# Editing a nanobody against TonB

An arginine stands out on this face of TonB, an energy transducer from Desulfovibrionaceae. It sits in a loop, holding a positive charge beside strands rich in hydrophobic side chains.

Target sequence: MPPSAHVGQGPAAPVPGRVGAFLAYEMDQVDQRPSIVRRSSVEYPSRARRRAIEGRVVVQLVVDTEGRARECRIRSAEPGGWFEEAALAAAEKMRFMPGRIKGKAVNTVVLVPFSFSLR

Starting nanobody: EVQLVESGGGLVQPGRSLTLSCAASGFTVSSSLMGWYRQAPGKQRELVAAILSDGTLYADSVKGRFTISRDNAKNSIYLQMNSLRPEDTALYYCAKLELDFFVGSSDDDNDYWGQGTQVTVSS

Folding the sequences together gives this model.
């Protein structure tokens, strides 16, 4: 049962949702958003490079309290079938400063856009 | 405009300590994501420690031995390195990292890096 303070005068405390095995907050629920501290180079698929195909993938992941990417999954890909594996591989190697609520690290759901360009 | 100047590196024996300093200009460290990175010969640059507001983060290999800190009045960050090992030998860089999420195959350099200070740990 929720505490009676939730019914009171103050703003509602944020409530995490489930993402796979994690309880995680949304980006707009945290006081300090996660930040990238180790970018990963993306490998351009040979097949796409040879055909000059460019694209964009959005990966959804959970940044855990140690700053690691967990539960990486494809949210969208345009075009589909070309860049997903490369984007997931890159996302899994990233490191983040974790999200925080009142100075304490919390699991946070983030969307990471990947752009594949030959320029 | 943005400048990062590292100092404090040197040659030390295993088990000793060093303090690295990074003086920043052109921006305020207190509101920035700052980090220490290192690159050993033949290896990729790796995160050592990062600081943003109230939070810090450490690489597993240095946790418990290294401490990142910030002095807002001096607009500087520091890396206190204790119990140094030969595998800590590297060129150490101070960095100001971008807060926004941008990842691309031809990614731009929105991060700022110092020139680095050499730390050599040998008997």
């Amino acid at each position: 049962m929720p505490p009676s303070a939730h019914v009171g005068q103050g703003p509602a405390a944020p409530v995490p949702g489930r993402v796979g095995a994690f309880l995680a907050y949304e980006m707009d629920q945290v006081d300090q958003r996660p930040s990238i501290v180790r970018r990963s180079s993306v490998e351009y698929p040979s097949r796409a490079r040879r055909r000059a195909i460019e694209g964009r993938v959005v990966v959804q992941l959970v940044v855990d309290t140690e700053g690691r990417a967990r539960e990486c999954r494809i949210r969208s890909a345009e075009p589909g079938g070309w860049f997903e594996e490369a984007a997931l591989a890159a996302a899994e190697k990233m490191r983040f400063m974790p999200g925080r609520i009142k100075g304490k690290a919390v699991n946070t759901v983030v969307l990471v856009p990947f752009s594949f360009s030959l320029r | 405009e943005v400048q990062l100047v590292e100092s404090g590196g040197g040659l030390v024996q295993p088990g000793r300590s060093l303090t690295l300093s990074c003086a920043a200009s052109g921006f305020t460290v207190s509101s920035s994501l700052m980090g220490w990175y290192r690159q050993a010969p033949g290896k990729q640059r790796e995160l050592v420690a990062a600081i943003l507001s109230d939070g810090t983060l450490y690489a597993d290999s240095v946790k418990g031995r290294f401490t990142i800190s910030r002095d807002n009045a001096k607009n500087s960050i520091y890396l206190q390195m204790n119990s140094l090992r030969p595998e800590d030998t590297a060129l150490y860089y101070c960095a100001k990292l971008e807060l926004d999420f941008f990842v691309g195959s031809s990614d731009d350099d929105n991060d700022y890096w110092g020139q680095g200070t050499q730390v050599t740990v040998s008997s």

All structures and outcomes here come from computation, not from experiment.

That arginine, target Arg39, starts out in a salt bridge with the nanobody's Asp111 in CDR3. Each round edits the template, meaning the best design so far. Residues belong to the nanobody unless marked as the target's.

## Round 1: L57K and F101R

The L57K/F101R variant is predicted to bind far more weakly than the template, which stays. Leu57 in CDR2 rests against target Met97, while Phe101 in CDR3 fills a patch including target Met27, Ile36, Phe96 and Val110. The variant cannot be placed reliably. Burying charge is probably costly here, though neither edit is tested alone.

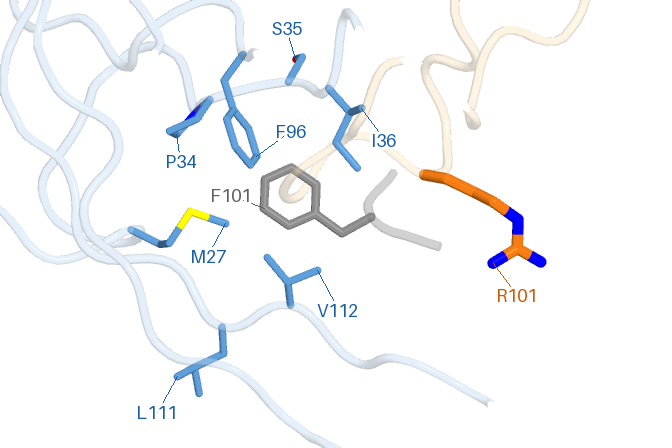
F101R, laid onto the earlier pose near target Met27, Ile36 and Phe96, with the old side chain gray, the new one orange and target residues blue. In every panel, a dashed line is a polar contact in that particular model; the text counts only contacts that most of the models share.

## Round 2: S53N

Grafting S53N onto the template improves its predicted grip. Ser53 in CDR2 only grazes target Gln32, whereas the longer asparagine hydrogen-bonds to it, a likely source of the gain. Val103 also picks up contact with target Met94. The edit is carried forward.

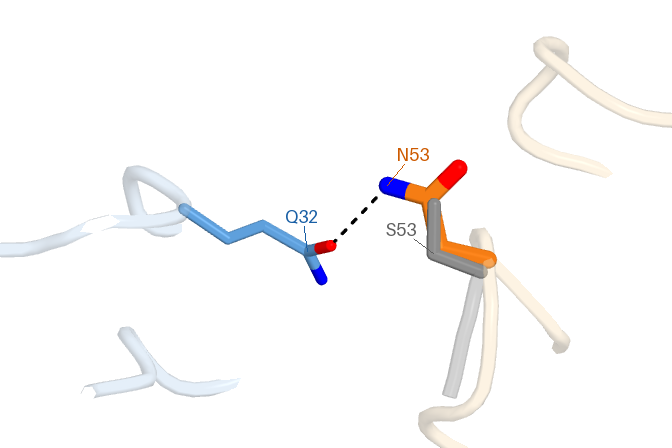
S53N beside target Gln32.

## Round 3: D100S and F101L

With D100S and F101L in CDR3, modelled binding improves, and both join the template. Ser100 gives up the aspartate's salt bridge to target Arg39, and Asp111 loses its bridge too. Leu101 lets go of target Pro34 but retains the rest of the patch. Leucine may fit more comfortably, but the contacts do not explain the gain or show which edit earns it.

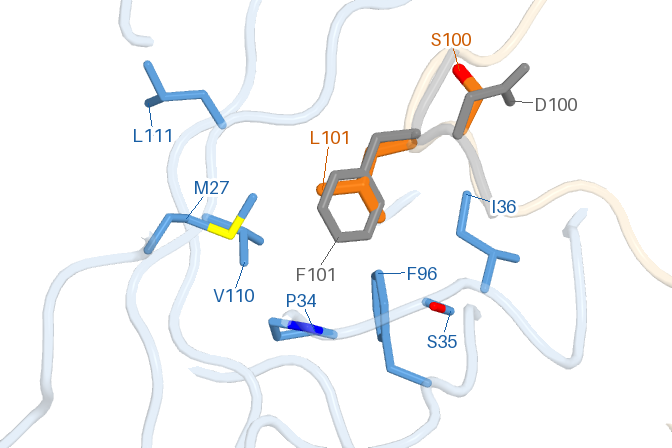
F101L and D100S, with target Met27, Ile36, Phe96 and Val110.

## Round 4: E98D

Set against the template, the E98D variant is predicted to bind about the same, and it is left aside. Either acid at this CDR3 position merely brushes target Ile36 and Arg39, so shortening it seems to cost little. Asp111 regains its salt bridge without evident benefit.

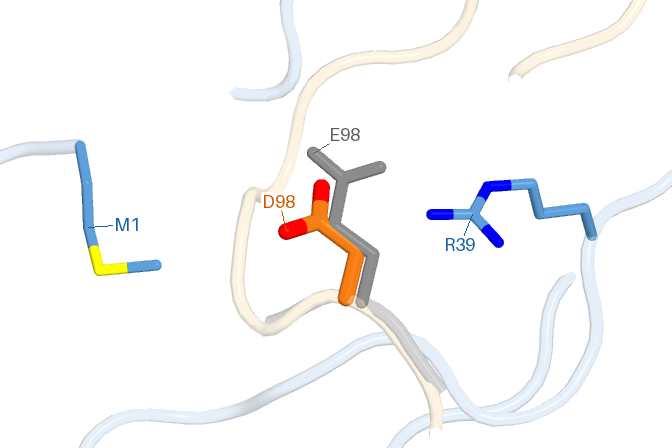
E98D with target Met1 and Arg39.

## Round 5: V103M and G104T

Adding V103M and G104T to CDR3 leaves the predicted grip essentially unchanged, so the template stands. Met103 preserves valine's backbone hydrogen bonds to target Pro113 and Ser115 and its contact with target Met94 and Phe114, while also reaching target Arg39. Thr104, like glycine, hardly meets the surface. Ser105 loses a hydrogen bond to the backbone of target Ser115, so small gains and losses may cancel.

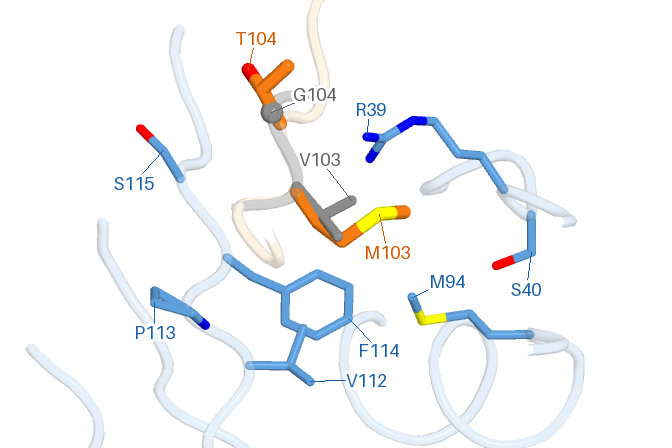
V103M and G104T near target Arg39, Met94, Phe114 and Ser115.

## Round 6: F102M and V103L

With F102M and V103L, predicted binding suffers, and neither is kept. Met102 still touches target Pro113 but lacks phenylalanine's contact with target Ser115 and its backbone hydrogen bond to target Arg39. Leu103 holds valine's contacts and adds target Ile36. Asp111 recovers its bridge, while Ser105 again drops a hydrogen bond. The losses point toward position 102, although the pairing leaves that uncertain.

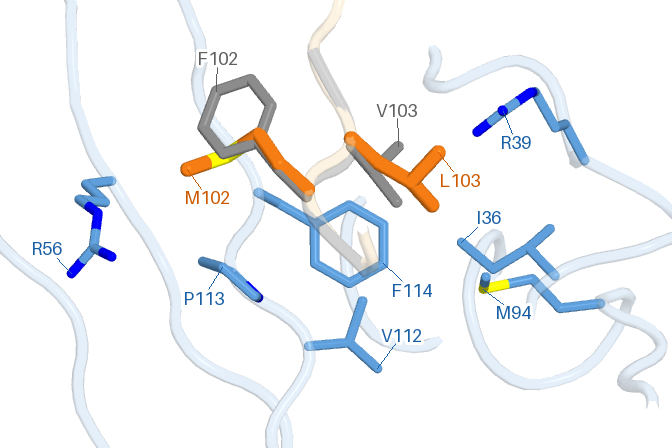
V103L and F102M among target Ile36, Arg39, Pro113 and Phe114.

## Round 7: N53S and S100W

The N53S/S100W variant is expected to bind much more weakly than the template and is dropped. Restoring Ser53 removes the amide that bonds to target Gln32. Tryptophan, meanwhile, brings great bulk where Ser100 just skims target Ile36 and Arg39. Crowding may compound the lost bond, but no dependable model of the complex emerges to check this.

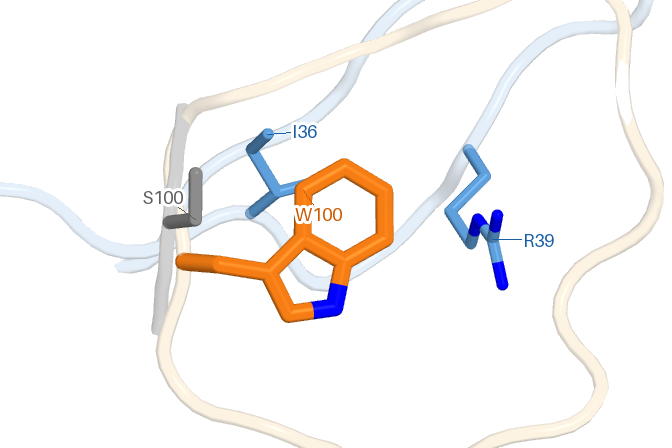
S100W beside target Ile36 and Arg39.

## Round 8: L52V and V103K

Grafting L52V and V103K onto the template greatly loosens its modelled grip, so both are discarded. In CDR2, Val52 touches target Met97 where leucine touches target Gln32. Lys103 finds no stable partner, giving up valine's hydrophobic contacts and backbone pairing, and neighbouring Phe102 and Ser105 lose hydrogen bonds as well. New links from Leu99 to target Ser35 and from Asp111 to target Arg39 do not compensate. A charge facing target Met94 and Phe114 plausibly peels this stretch of CDR3 away.

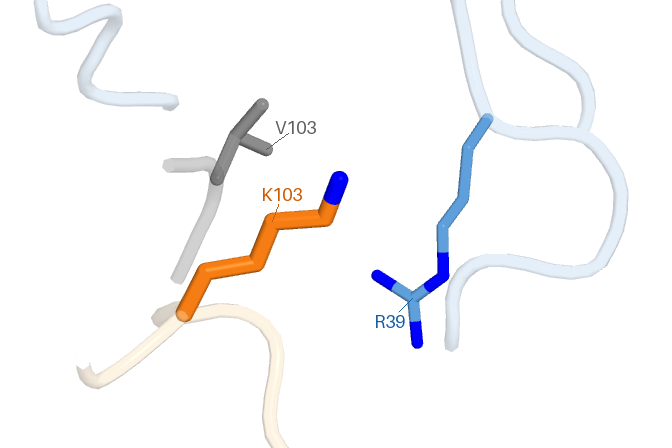
V103K near target Arg39, with the old binder laid onto the new pose.

## Round 9: L52F and L101Y

As for L52F and L101Y, computed binding suffers, and the template is retained. Phe52 meets target Met97 and makes a backbone hydrogen bond to target Gln32. Tyr101 bonds to the backbone of target Pro34 but loses leucine's contacts with target Ser35 and Phe96. Elsewhere, Leu33 and Glu98 gain contacts while Ala50 leaves target Val37. The larger rings may shift the fit at a cost that extra hydrogen bonds cannot repay.

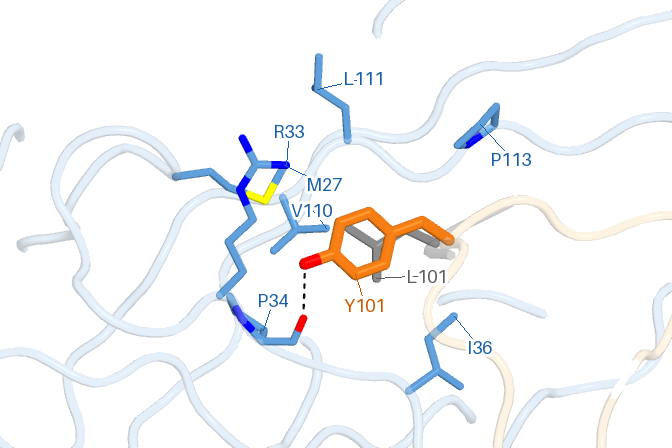
L101Y among target Met27, Pro34, Ile36 and Val110.

## Round 10: L52I and D107G

The L52I/D107G variant is predicted to bind more tightly than the template and replaces it. Ile52 spans target Gln32 and Met97, where leucine reaches only the former, and Asp111 regains its bridge to target Arg39. Position 107 in CDR3 has no lasting contact before or after. Isoleucine's branching may suit the site, though glycine could help indirectly by freeing the loop.

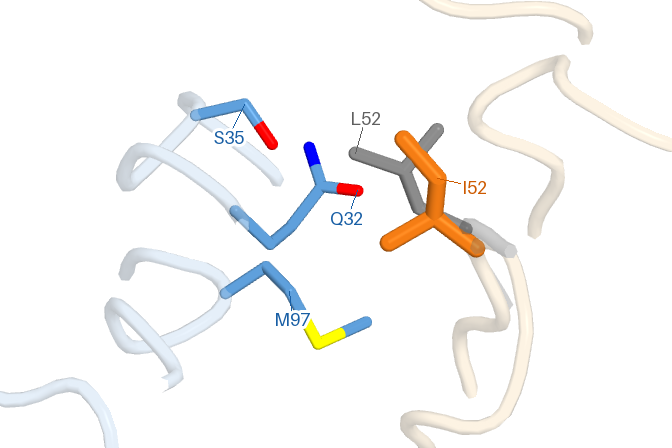
L52I with target Gln32, Ser35 and Met97.

## Round 11: I52N and F102R

Putting I52N and F102R into the template sharply loosens its predicted grip, and neither goes forward. Ile52 lies against target Gln32 and Met97, and Phe102 against target Pro113 and Ser115. With an amide and a charge in their places, the nanobody finds no convincing bound position, probably because it has lost nonpolar surface at one or both sites.

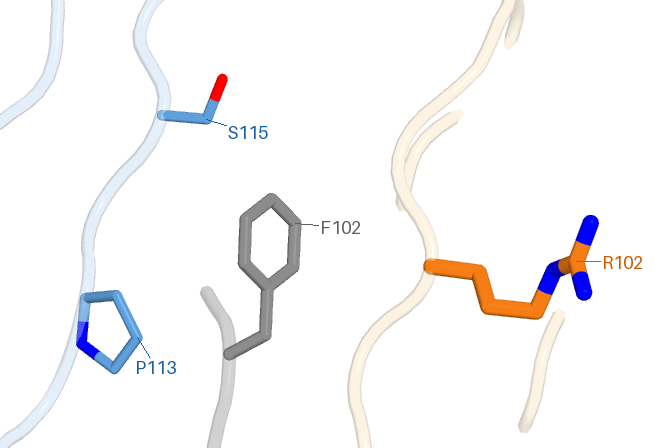
F102R, laid onto the earlier pose, beside target Pro113 and Ser115.

## Round 12: G104L

With G104L, predicted binding improves, and the variant becomes the template. Leucine, like glycine, makes only glancing contact with target Val42 and Ser115, so the contacts offer no explanation. Replacing a flexible glycine might steady the backbone between Val103 and Ser105, although threonine here brings no gain when paired with V103M.

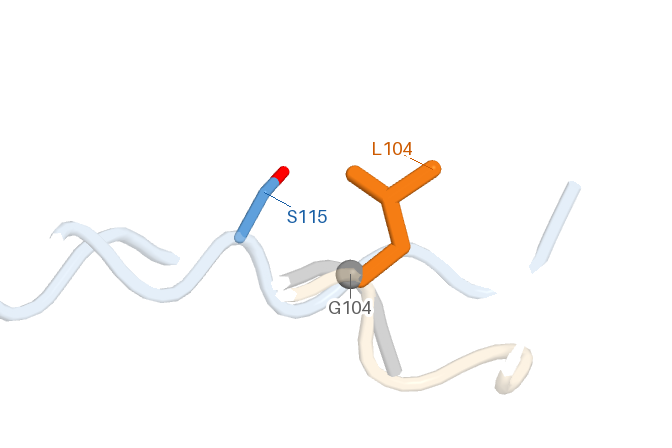
G104L beside target Ser115.

## Round 13: I51W and F102I

Compared with the template, the I51W/F102I variant is predicted to bind far more weakly, and it is set aside. Ile51 in CDR2 only brushes target Met97, while Phe102 leans on target Pro113. The variant yields no trustworthy complex. Tryptophan may distort CDR2, or isoleucine may be a poor substitute for a flat ring against proline.

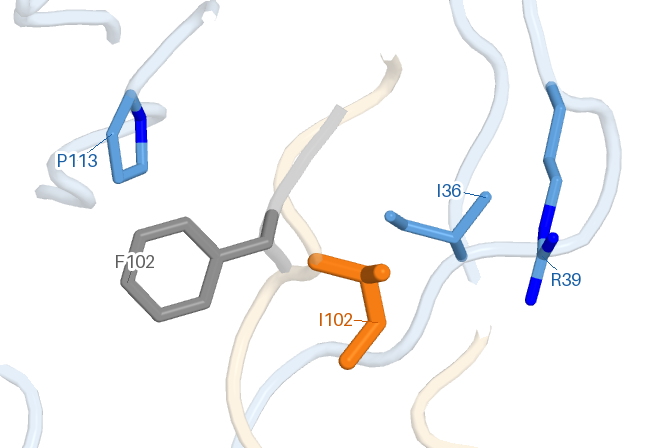
F102I near target Ile36, Arg39 and Pro113.

## Round 14: I51R and L101M

Grafting I51R and L101M onto the template severely weakens its expected grip, so the template stays. Leu101 nestles against target Ser35, Ile36, Phe96 and Val110, but the variant's placement is too uncertain to show whether methionine does likewise. Ile51 scarcely reaches target Met97, and since this position often faces into a nanobody's fold, arginine could unsettle CDR2.

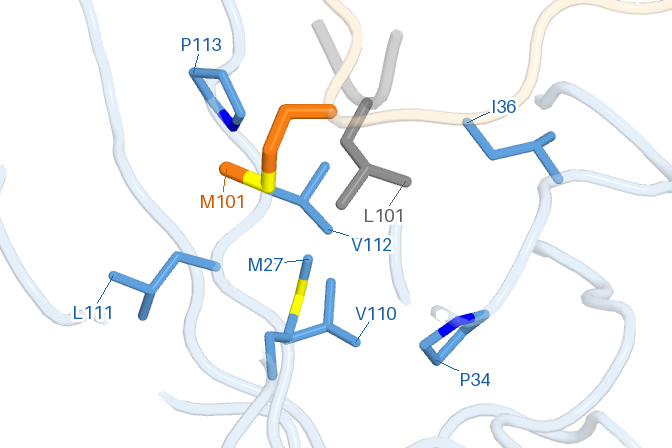
L101M among target Met27, Ile36, Val110 and Val112.

## Round 15: A50M and L104D

With A50M and L104D, modelled binding suffers greatly, and neither is adopted. Little Ala50 in CDR2 sits against target Val37, where methionine may lack room. Aspartate puts a charge where Leu104 skims target Val42 and Ser115. No reliable bound arrangement appears, and either edit could be responsible.

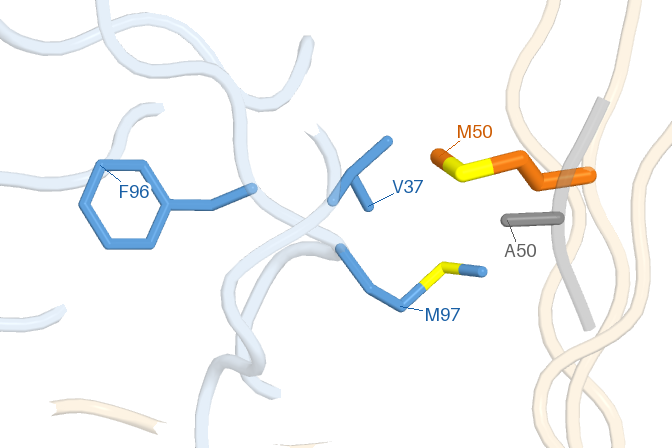
A50M near target Val37, Phe96 and Met97.

## The design with L52I, S53N, D100S, F101L, G104L and D107G

The best design overall is the template from round 12. It is predicted to bind far better than the start, with a confidently modelled interface.

Final sequence: EVQLVESGGGLVQPGRSLTLSCAASGFTVSSSLMGWYRQAPGKQRELVAAIINDGTLYADSVKGRFTISRDNAKNSIYLQMNSLRPEDTALYYCAKLELSLFVLSSGDDNDYWGQGTQVTVSS

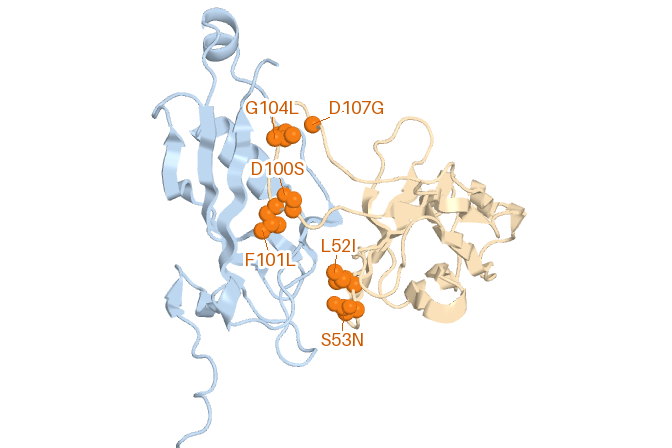
The whole final complex, with TonB pale blue, the nanobody pale orange and side chains that differ from the start as orange spheres.

## What TonB wants from a binder

The predictions favor a CDR3 whose backbone pairs with target Pro113 and Ser115 through positions 103 and 105. Around that pairing they prefer nonpolar side chains: leucine at 101 for the patch around target Ile36 and Phe96, phenylalanine at 102 against target Pro113, and valine or possibly methionine at 103 against target Phe114. Leucine at 104 also helps, for reasons that remain unclear.

In CDR2 they favor isoleucine at 52 and an asparagine at 53 that bonds to target Gln32. A small Ala50 joins Leu33, Tyr37, Leu47 and Leu97 around target Val37, and Leu57 covers target Met97. Acids meet the arginines, with Asp60 at target Arg68 and Glu98, Asp109 and Asp111 at target Arg39, though an extra salt bridge does not reliably improve predicted binding.

The models argue against positive charge at 51, 57 and 101 to 103, aspartate at 104, and added bulk at 50, 51 or 100. Each of these warnings comes from paired edits, so it marks a likely risk whose individual cost is unknown.